What a nanobody needs to hold an Arm DNA-binding domain

The target is an Arm DNA-binding domain-containing protein from Pseudomonadota, and the sequence shown may be only one domain of it. Domains of this family typically help phage-type integrases grip DNA.

Target sequence: MALTDVAIRNAKPDAKAYKLTDGAGMFLLVTPAGGKLWRLKYRIDGKEKLLAIGAYPETSLGDARKRREEARALMAQGIDPSREKQRDKVRSRIQAADTATVWTAS

The binder is a nanobody, a single antibody domain that meets its target mainly through three loops, CDR1, CDR2 and CDR3. Residues in both chains are numbered sequentially along the sequence shown, not by an antibody scheme.

Starting binder, the first template: QVQLQESGGGLVQAGGSLRLSCAASGTTFSIVELGWYRQAPGKERELVAGITDDGRTRYADSVKSRFTISRDNAKNTVYLQMNSLKPEDTAVYYCAALLVTGTIKTYWGQGTQVTVSS

The two are predicted to dock like this:
Amino acid sequence: MALTDVAIRNAKPDAKAYKLTDGAGMFLLVTPAGGKLWRLKYRIDGKEKLLAIGAYPETSLGDARKRREEARALMAQGIDPSREKQRDKVRSRIQAADTATVWTAS
Amino acid sequence: QVQLQESGGGLVQAGGSLRLSCAASGTTFSIVELGWYRQAPGKERELVAGITDDGRTRYADSVKSRFTISRDNAKNTVYLQMNSLKPEDTAVYYCAALLVTGTIKTYWGQGTQVTVSS
Repeated sequence: MALTDVAIRNAKPDAKAYKLTDGAGMFLLVTPAGGKLWRLKYRIDGKEKLLAIGAYPETSLGDARKRREEARALMAQGIDPSREKQRDKVRSRIQAADTATVWTAS
Repeated sequence: QVQLQESGGGLVQAGGSLRLSCAASGTTFSIVELGWYRQAPGKERELVAGITDDGRTRYADSVKSRFTISRDNAKNTVYLQMNSLKPEDTAVYYCAALLVTGTIKTYWGQGTQVTVSS
């Protein structure tokens, strides 16, 4: 059963955190502090892992679904999306530094 | 297995300040949310302030603008700066860590007493 924007907007903090599921292992975690956090549960090497893929409303439902499909494509290739996310983070810092200094080196 | 150690509580005059710290250990998983809760005698435990792993914060209305929550992800430590303290802030303050692995779990510290005298 897929989430809707209405259901997400109407979700209110509770004393305990709870999940709103969108399928294929993705859910929105609603925290007591009022966070609405996109997470993707997956398995790799027999272990359950959790990928952070954004926070509502900065990351829309559509964006979250896109990131889910990107992560699932990596898993289909045998790649751990958590490790790829970390590598992309390091790569983005390197590229940002290169953009800031492109006048001299790259 | 997660261990939470609070510090920084004590006795303070009304109008004064305290800074609470809570260090989390015993996990390699990301802590999705760190928070401070308080419980006064005869009352239910209530959220004082919370902060998510992406830095979003929420405060109880009664402490808004007086308290500031922050976290140091490198140290797995959460802080609560409490300014302009009032006698009604007197409570045991608990650190809480929210983790999501296979299930949602909240881990609690032992608590630290904050007493605000008038």

Every structure and every binding outcome below is computed; nothing here has been measured.

The site on the target is a mostly nonpolar stretch of strand and loop, with charged residues around it. In the starting model, binder Leu98, Val100 and Ile104 (CDR3) cover target Ala17, Phe27, Leu29 and Leu50. Binder Glu33 (CDR1) hydrogen-bonds to target Thr31 and to the backbone of Ala33. In CDR2, binder Asp53 and Arg56 form salt bridges with target Arg39 and Glu58, while Arg58 rests on Pro13 and Ala33 and hydrogen-bonds to the backbone of Pro32.

Each trial makes two substitutions in the current template, so an outcome belongs to the pair unless other trials separate them.

Trial 1. Does putting Arg56 to Ile (CDR2) and Gly102 to Thr (CDR3) into the binder damage binding to the target?

Result: It doesn't; predicted binding is about stable, and the template stays as it was. Arg56 loses its salt bridge with target Glu58, and Ile56 only grazes Ala33, Gly34 and Gly35. Gly102 made only passing contacts, whereas Thr102 sits against target Glu48. The pose also shifts, costing Asp53 its salt bridge with Arg39. The new contact may offset the lost charge pairs, but the two effects cannot be separated.

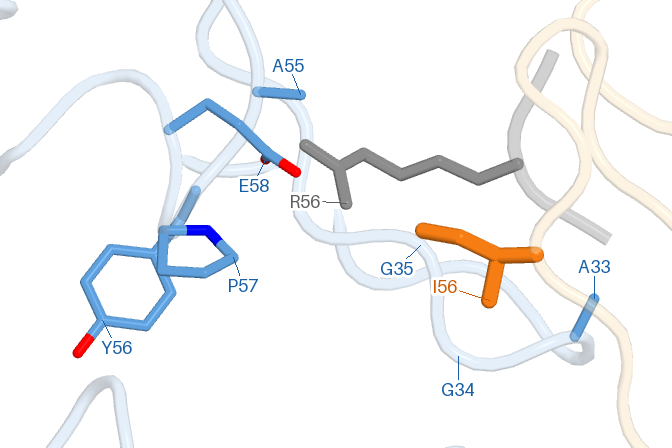
Arg56 to Ile, with the old side chain gray, the new one orange and target residues including Ala33, Gly34, Gly35 and Glu58 blue. Here and below, any dashes link polar atoms that lie close in one sampled model; the text follows the consensus of the predictions, so the two can differ.

Trial 2. Say we engineer Leu98 to Gln and Ile104 to Arg, both in CDR3, into the binder. Gain, loss, or no real change in binding?

Result: Loss, and a large one by prediction; the template is kept. Leu98 rests on target Ala17 and Thr31, and Ile104 on Ala17, Tyr18, Lys19 and Leu29. With Gln98 and Arg104, the model no longer places the complex with confidence, so no new contacts can be read. A likely reason is polarity: a polar and a charged side chain replace two nonpolar ones on a largely nonpolar patch.

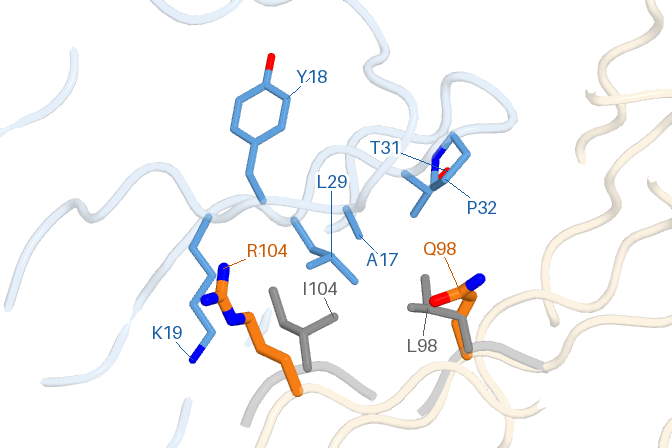
Leu98 to Gln and Ile104 to Arg, laid onto the earlier design's pose, near target Ala17, Lys19, Leu29 and Thr31.

Trial 3. Do Asp53 to Asn (CDR2) and Gly102 to Thr (CDR3) reduce the binder's affinity for the target?

Result: No, predicted affinity seems to increase, and both substitutions enter the template. Asp53 gives up its salt bridge with target Arg39, and Asn53 finds no steady partner. Thr102, like Gly102, makes only light contact, now with Glu48 and Leu50. As the pose shifts, binder Val32 moves from target Leu29 to Leu37, Val100 from Leu29 to Arg39, and the packing of Glu33 from Thr31 to Pro32. These contacts do not plainly explain the gain.

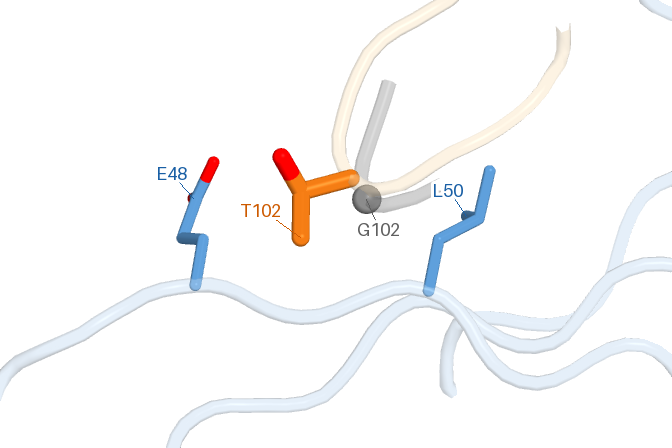
Gly102 to Thr, with the old binder laid onto the new pose, near target Glu48 and Leu50.

Trial 4. How would you classify the variant with Thr28 to Ile (CDR1) and Thr52 to Arg (CDR2): affinity-enhancing, affinity-reducing, or neutral toward the target?

Result: Affinity-enhancing, by prediction; Ile28 and Arg52 join Asn53 and Thr102 in the template. Thr28 had no steady contact, but Ile28 rests on target Trp103. Thr52 only brushed Ala33 and Gly35; Arg52 packs against Ala33, Gly34 and Gly35 and hydrogen-bonds to the backbone of Gly34. Binder Leu34 and Asn76 also reach Trp103, while Glu33 leaves Pro32. The larger side chains may help by covering more of the target, though the pair does not show which matters more.

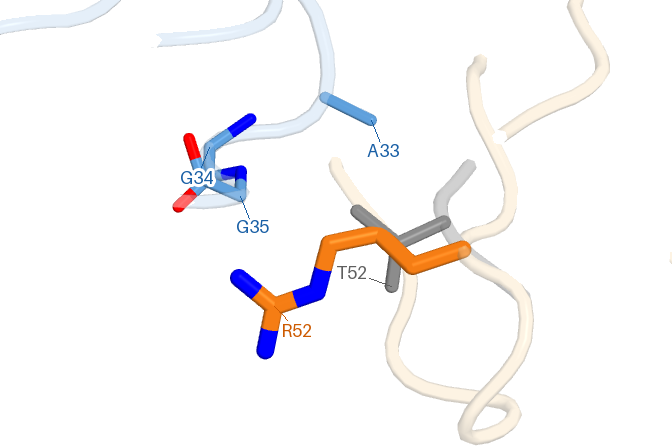
Thr52 to Arg beside target Ala33, Gly34 and Gly35.

Trial 5. Assuming a variant with Arg56 to Ile and Arg58 to Asn, both in CDR2, were built, would it beat the template at binding the target?

Result: Probably not; it is predicted to fall short, and the template stands. Ile56 loses the salt bridge with target Glu58 and finds no steady contact. Asn58 keeps the hydrogen bond to the backbone of Pro32 and the contact with Ala33, but loses Pro13. Elsewhere, binder Tyr37 gains Ala15 while Arg52 loses its packing on Gly34. The contacts do not settle which substitution carries the cost.

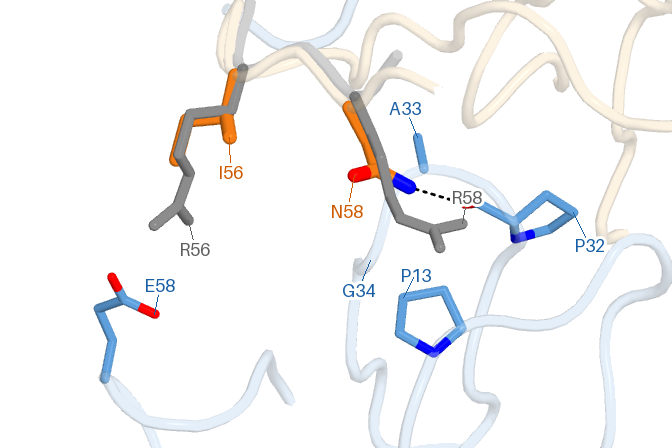
Arg56 to Ile and Arg58 to Asn near target Pro13, Pro32, Ala33 and Glu58.

Trial 6. Honestly, are Leu34 to Met (CDR1) and Arg56 to Ile (CDR2) bad news for binding?

Result: No, the prediction is neutral news, and the template does not change. Met34 rests on target Trp103 just as Leu34 did, which fits two nonpolar side chains of similar size. Ile56 again gives up the salt bridge with Glu58 and gains no steady contact. That charge pair may therefore add little to predicted binding in this setting.

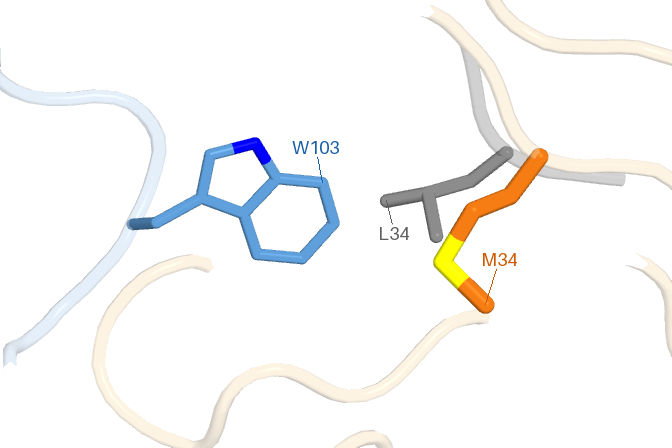
Leu34 to Met beside target Trp103.

Trial 7. Do Arg56 to Trp (CDR2) and Thr101 to Trp (CDR3) damage binding to the target?

Result: They do; predicted binding suffers badly, and the template is retained. Trp56 loses the salt bridge with target Glu58 and has no steady partner. Trp101 merely skims Leu50, as Thr101 did. The pose shifts, so binder Ile28 and Leu34 leave Trp103 and Arg52 leaves Gly34. Two bulky aromatic side chains that find no good partner may be disturbing the fit around them.

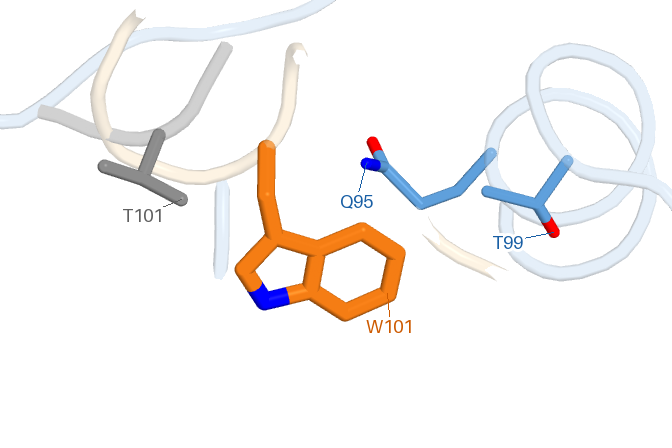
Thr101 to Trp near target Gln95 and Thr99.

Trial 8. Say we engineer Ile28 to Tyr and Leu34 to Ile, both in CDR1, into the binder. Gain, loss, or no real change in binding?

Result: No real change is predicted, so the template remains. Ile28 and Leu34 both rested on target Trp103; neither Tyr28 nor Ile34 holds a steady contact. Binder Asn76 also loses its packing on Trp103, and Tyr37 its hydrogen bond to the backbone of Ala15. The contacts around Trp103 thus seem useful but not essential to the prediction.

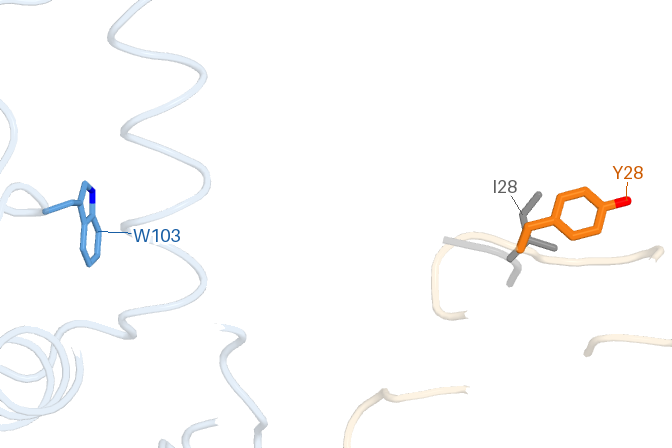
Ile28 to Tyr beside target Trp103.

Trial 9. Do Arg56 to Ser (CDR2) and Leu98 to Pro (CDR3) reduce the binder's affinity for the target?

Result: Yes, predicted affinity seems to fall steeply, and the template is unchanged. Arg56 had its salt bridge with target Glu58, and Leu98 its place on Ala17 and Thr31. The variant's pose is too uncertain to show what replaces them. Ser56 carries no charge, and Pro98, though nonpolar, is smaller than Leu, so it may fill that spot poorly.

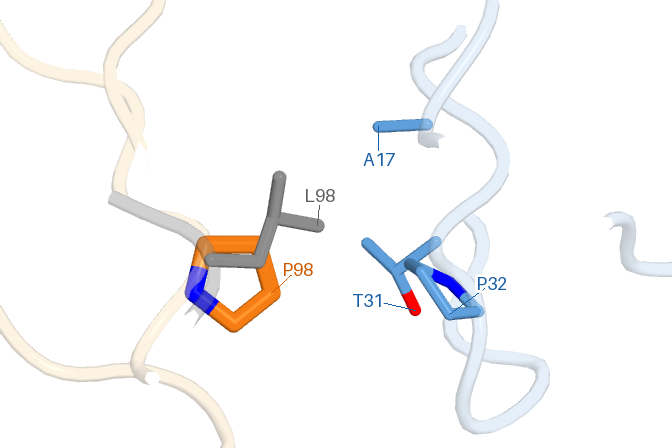
Leu98 to Pro near target Ala17, Thr31 and Pro32.

Trial 10. Is the variant with Glu33 to Tyr (CDR1) and Arg56 to Lys (CDR2) affinity-enhancing, affinity-reducing, or neutral toward the target?

Result: Affinity-reducing, strongly so by prediction; the template holds. Glu33 packs on target Thr31 and Ala33, with hydrogen bonds to Thr31 and to the backbone of Ala33. Arg56 pairs with Glu58. No reliable pose emerges for the variant. Lys56 keeps the positive charge, whereas Tyr33 is bulkier and loses the negative one, so position 33 is the likelier source of trouble, though this is unproven.

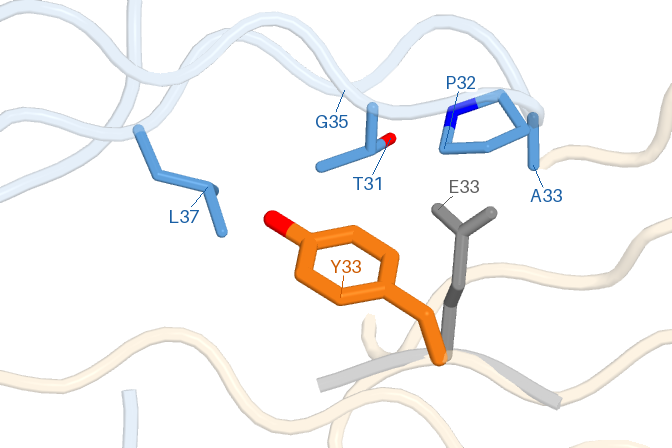
Glu33 to Tyr, laid onto the earlier design's pose, near target Thr31, Pro32 and Ala33.

Trial 11. If a variant with Glu33 to Asp (CDR1) and Arg52 to Val (CDR2) were built, would it beat the template at binding the target?

Result: Probably not; it is predicted to fall far short, and the template carries on. Glu33 held Thr31 and Ala33 of the target, and Arg52 held Ala33, Gly34 and Gly35. Again the model settles on no trustworthy pose. Asp33 keeps the charge but is shorter, and Val52 is both shorter and uncharged, so either may fail to reach the old partners.

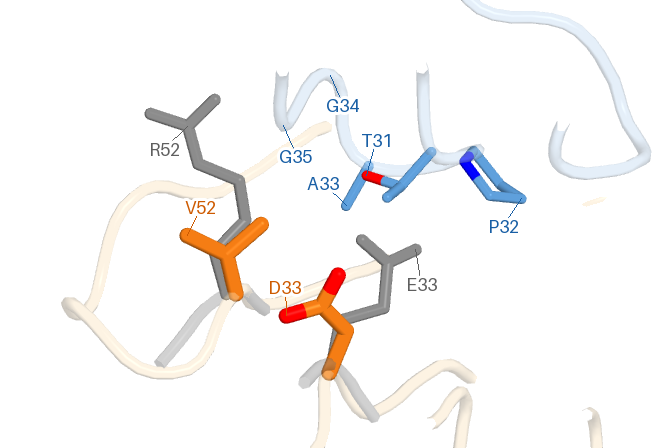
Glu33 to Asp and Arg52 to Val, laid onto the earlier design's pose, near target Thr31, Ala33, Gly34 and Gly35.

Trial 12. Plainly put, are Arg58 to Lys (CDR2) and Leu98 to Phe (CDR3) bad news for binding?

Result: Yes, predicted binding suffers heavily, and the template is not altered. Lys58 still rests on target Pro13 and Ala33 but loses the hydrogen bond to the backbone of Pro32. Phe98 leaves Ala17 and Thr31 and packs on Pro32 instead. Phe is bulkier than Leu and may not fit the same place.

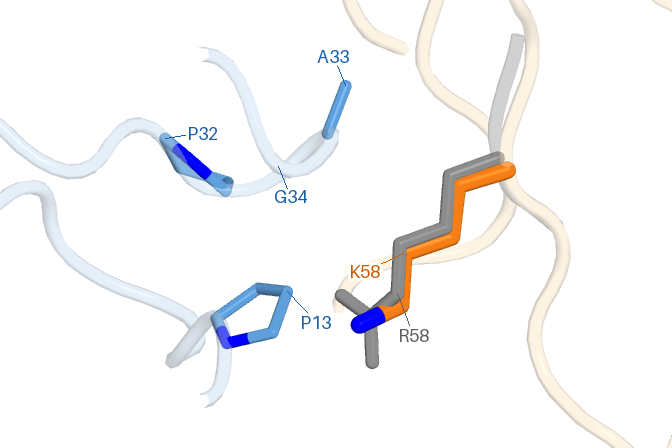
Arg58 to Lys near target Pro13, Pro32 and Ala33.

Trial 13. Do Arg52 to Leu (CDR2) and Thr102 to Leu (CDR3) damage binding to the target?

Result: They don't; binding is predicted to be about stable, and the template stays. Arg52 loses its hydrogen bond to the backbone of Gly34, and Leu52 packs only on Gly35. Leu102 keeps target Lys49 and adds Glu48. The pose shifts: binder Val100 gains Leu29, but Ile28 and Leu34 leave Trp103, and Asp54 comes near the like-charged Glu58. Gains in nonpolar contact may balance the losses.

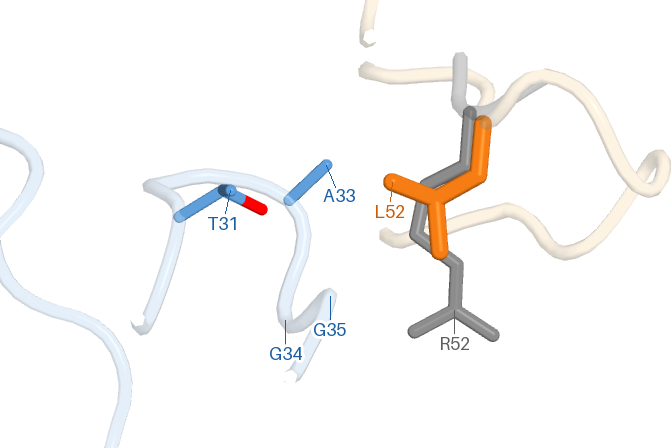
Arg52 to Leu near target Ala33, Gly34 and Gly35.

Trial 14. Say we engineer Leu34 to Met (CDR1) and Asn53 to Asp (CDR2) into the binder. Gain, loss, or no real change in binding?

Result: No real change, according to the prediction; the template is as before. Met34 loses target Trp103 here, and Ile28 and Asn76 lose their packing on it as the pose shifts. Asp53 has no steady contact, and neither did Asn53. With no partner nearby, the charge at 53 may matter little.

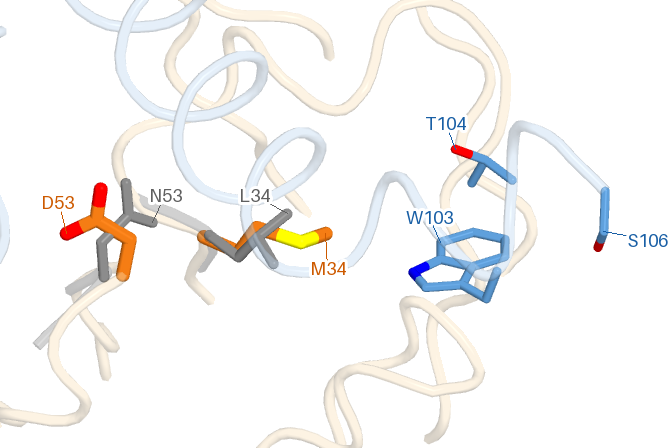
Leu34 to Met and Asn53 to Asp near target Trp103 and Thr104.

Trial 15. Do Arg52 to Phe and Arg58 to Tyr, both in CDR2, reduce the binder's affinity for the target?

Result: Yes, predicted affinity seems to drop sharply, and the template is kept. Phe52 still covers Ala33, Gly34 and Gly35 but lacks the hydrogen bond to the backbone of Gly34. Tyr58 keeps only Ala33, losing Pro13 and the bond to the backbone of Pro32. The pose shifts, and Arg56 loses Glu58. Two bulky aromatic side chains close together may upset the fit of CDR2.

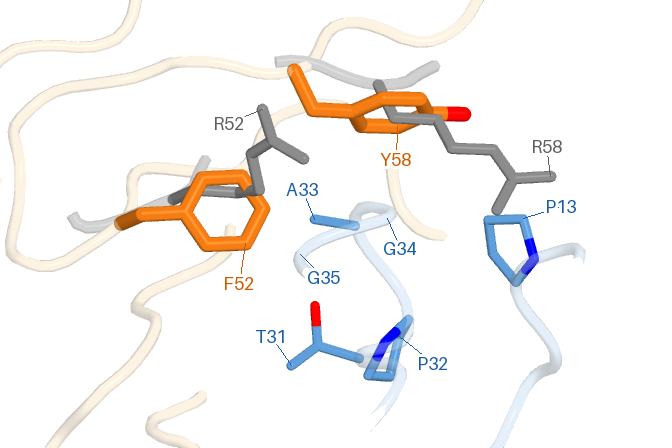
Arg52 to Phe and Arg58 to Tyr near target Pro13, Pro32, Ala33 and Gly34.

Trial 16. Where does the variant with Arg58 to Tyr (CDR2) and Leu98 to Phe (CDR3) belong: affinity-enhancing, affinity-reducing, or neutral toward the target?

Result: Affinity-reducing, with a large predicted loss; the template is untouched. Tyr58 keeps target Pro13 but not Ala33 or the hydrogen bond to the backbone of Pro32. Phe98 trades Ala17 and Thr31 for Pro32, and the binder takes a different pose. The greater bulk of both aromatic side chains may be what the site cannot accommodate.

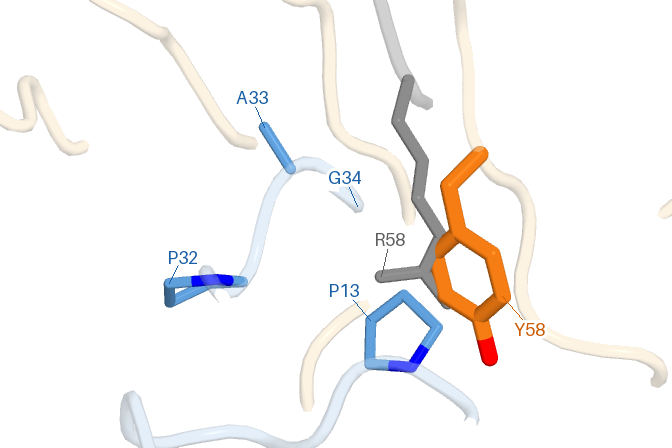
Arg58 to Tyr near target Pro13, Pro32 and Ala33.

Trial 17. Suppose a variant with Leu34 to Ser (CDR1) and Arg58 to Pro (CDR2) were built. Would it beat the template at binding the target?

Result: Probably not; the two are predicted to be about even, so the template stays. Ser34 loses target Trp103. Pro58 keeps Ala33 but gives up Pro13 and the hydrogen bond to the backbone of Pro32. Binder Tyr37, Leu47 and Arg56 also lose their links to Ala15, Pro32 and Glu58. The contacts do not explain why so many losses cost so little.

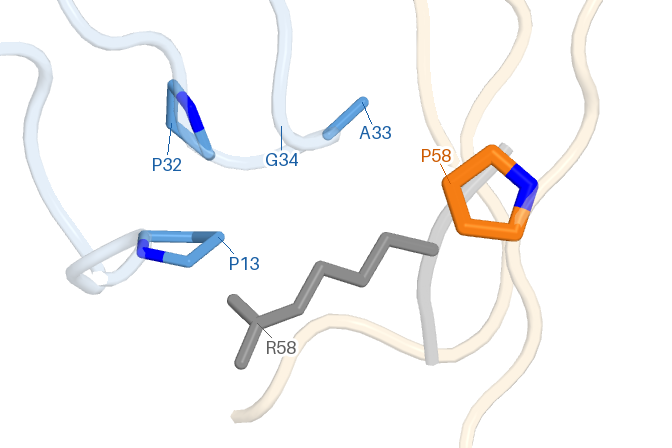
Arg58 to Pro near target Pro13, Pro32 and Ala33.

The overall best is the template formed in trial 4, with Ile28, Arg52, Asn53 and Thr102. It is predicted to bind far better than the starting binder, and its modelled interface is confident.

Final binder: QVQLQESGGGLVQAGGSLRLSCAASGTIFSIVELGWYRQAPGKERELVAGIRNDGRTRYADSVKSRFTISRDNAKNTVYLQMNSLKPEDTAVYYCAALLVTTTIKTYWGQGTQVTVSS

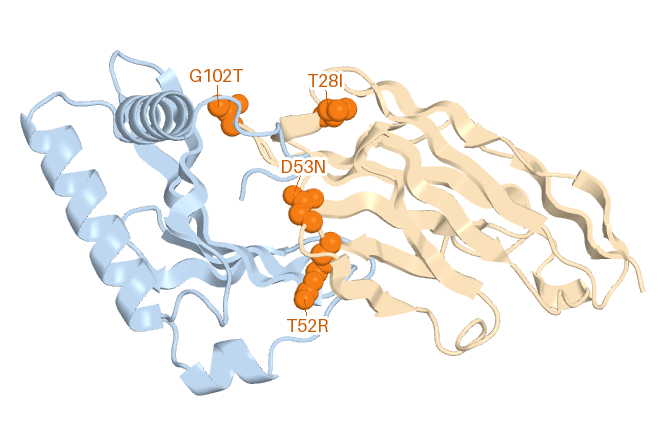
The whole final complex, target pale blue and binder pale orange, with the side chains that differ from the start as orange spheres.

What does this target want from a binder? The predictions favor a nonpolar CDR3 core. Leu98 looks best kept: Gln, Pro and Phe there all appear in pairs that lose heavily, which suggests that both polarity and size matter. Ile104 covers Lys19, Phe27 and Leu29, and its one replacement, Arg, also came in a heavily losing pair. At position 33 they favor Glu, which holds Thr31 and Ala33; Tyr and the shorter Asp both fell in heavily losing pairs.

CDR2 is more forgiving. Arg52 gives good contact with Ala33, Gly34 and Gly35, yet Leu held even in its pair, while Val and Phe sat in losing ones. Arg58 is a sensible default, since Asn, Lys and Tyr came with losses, but Pro did not. Arg56 pairs with Glu58, yet Ile stayed about even in two of its three pairs. Position 53 seems to accept Asn or Asp, and 102 Thr or Leu. Around Trp103, nonpolar side chains at 28 and 34 make good contact, but changes there were tolerated.

What to avoid, on these predictions, is polar or charged groups in the CDR3 core and bulky aromatics at 52, 56, 58, 98 and 101. Because every trial paired two substitutions, these remain leanings rather than rules.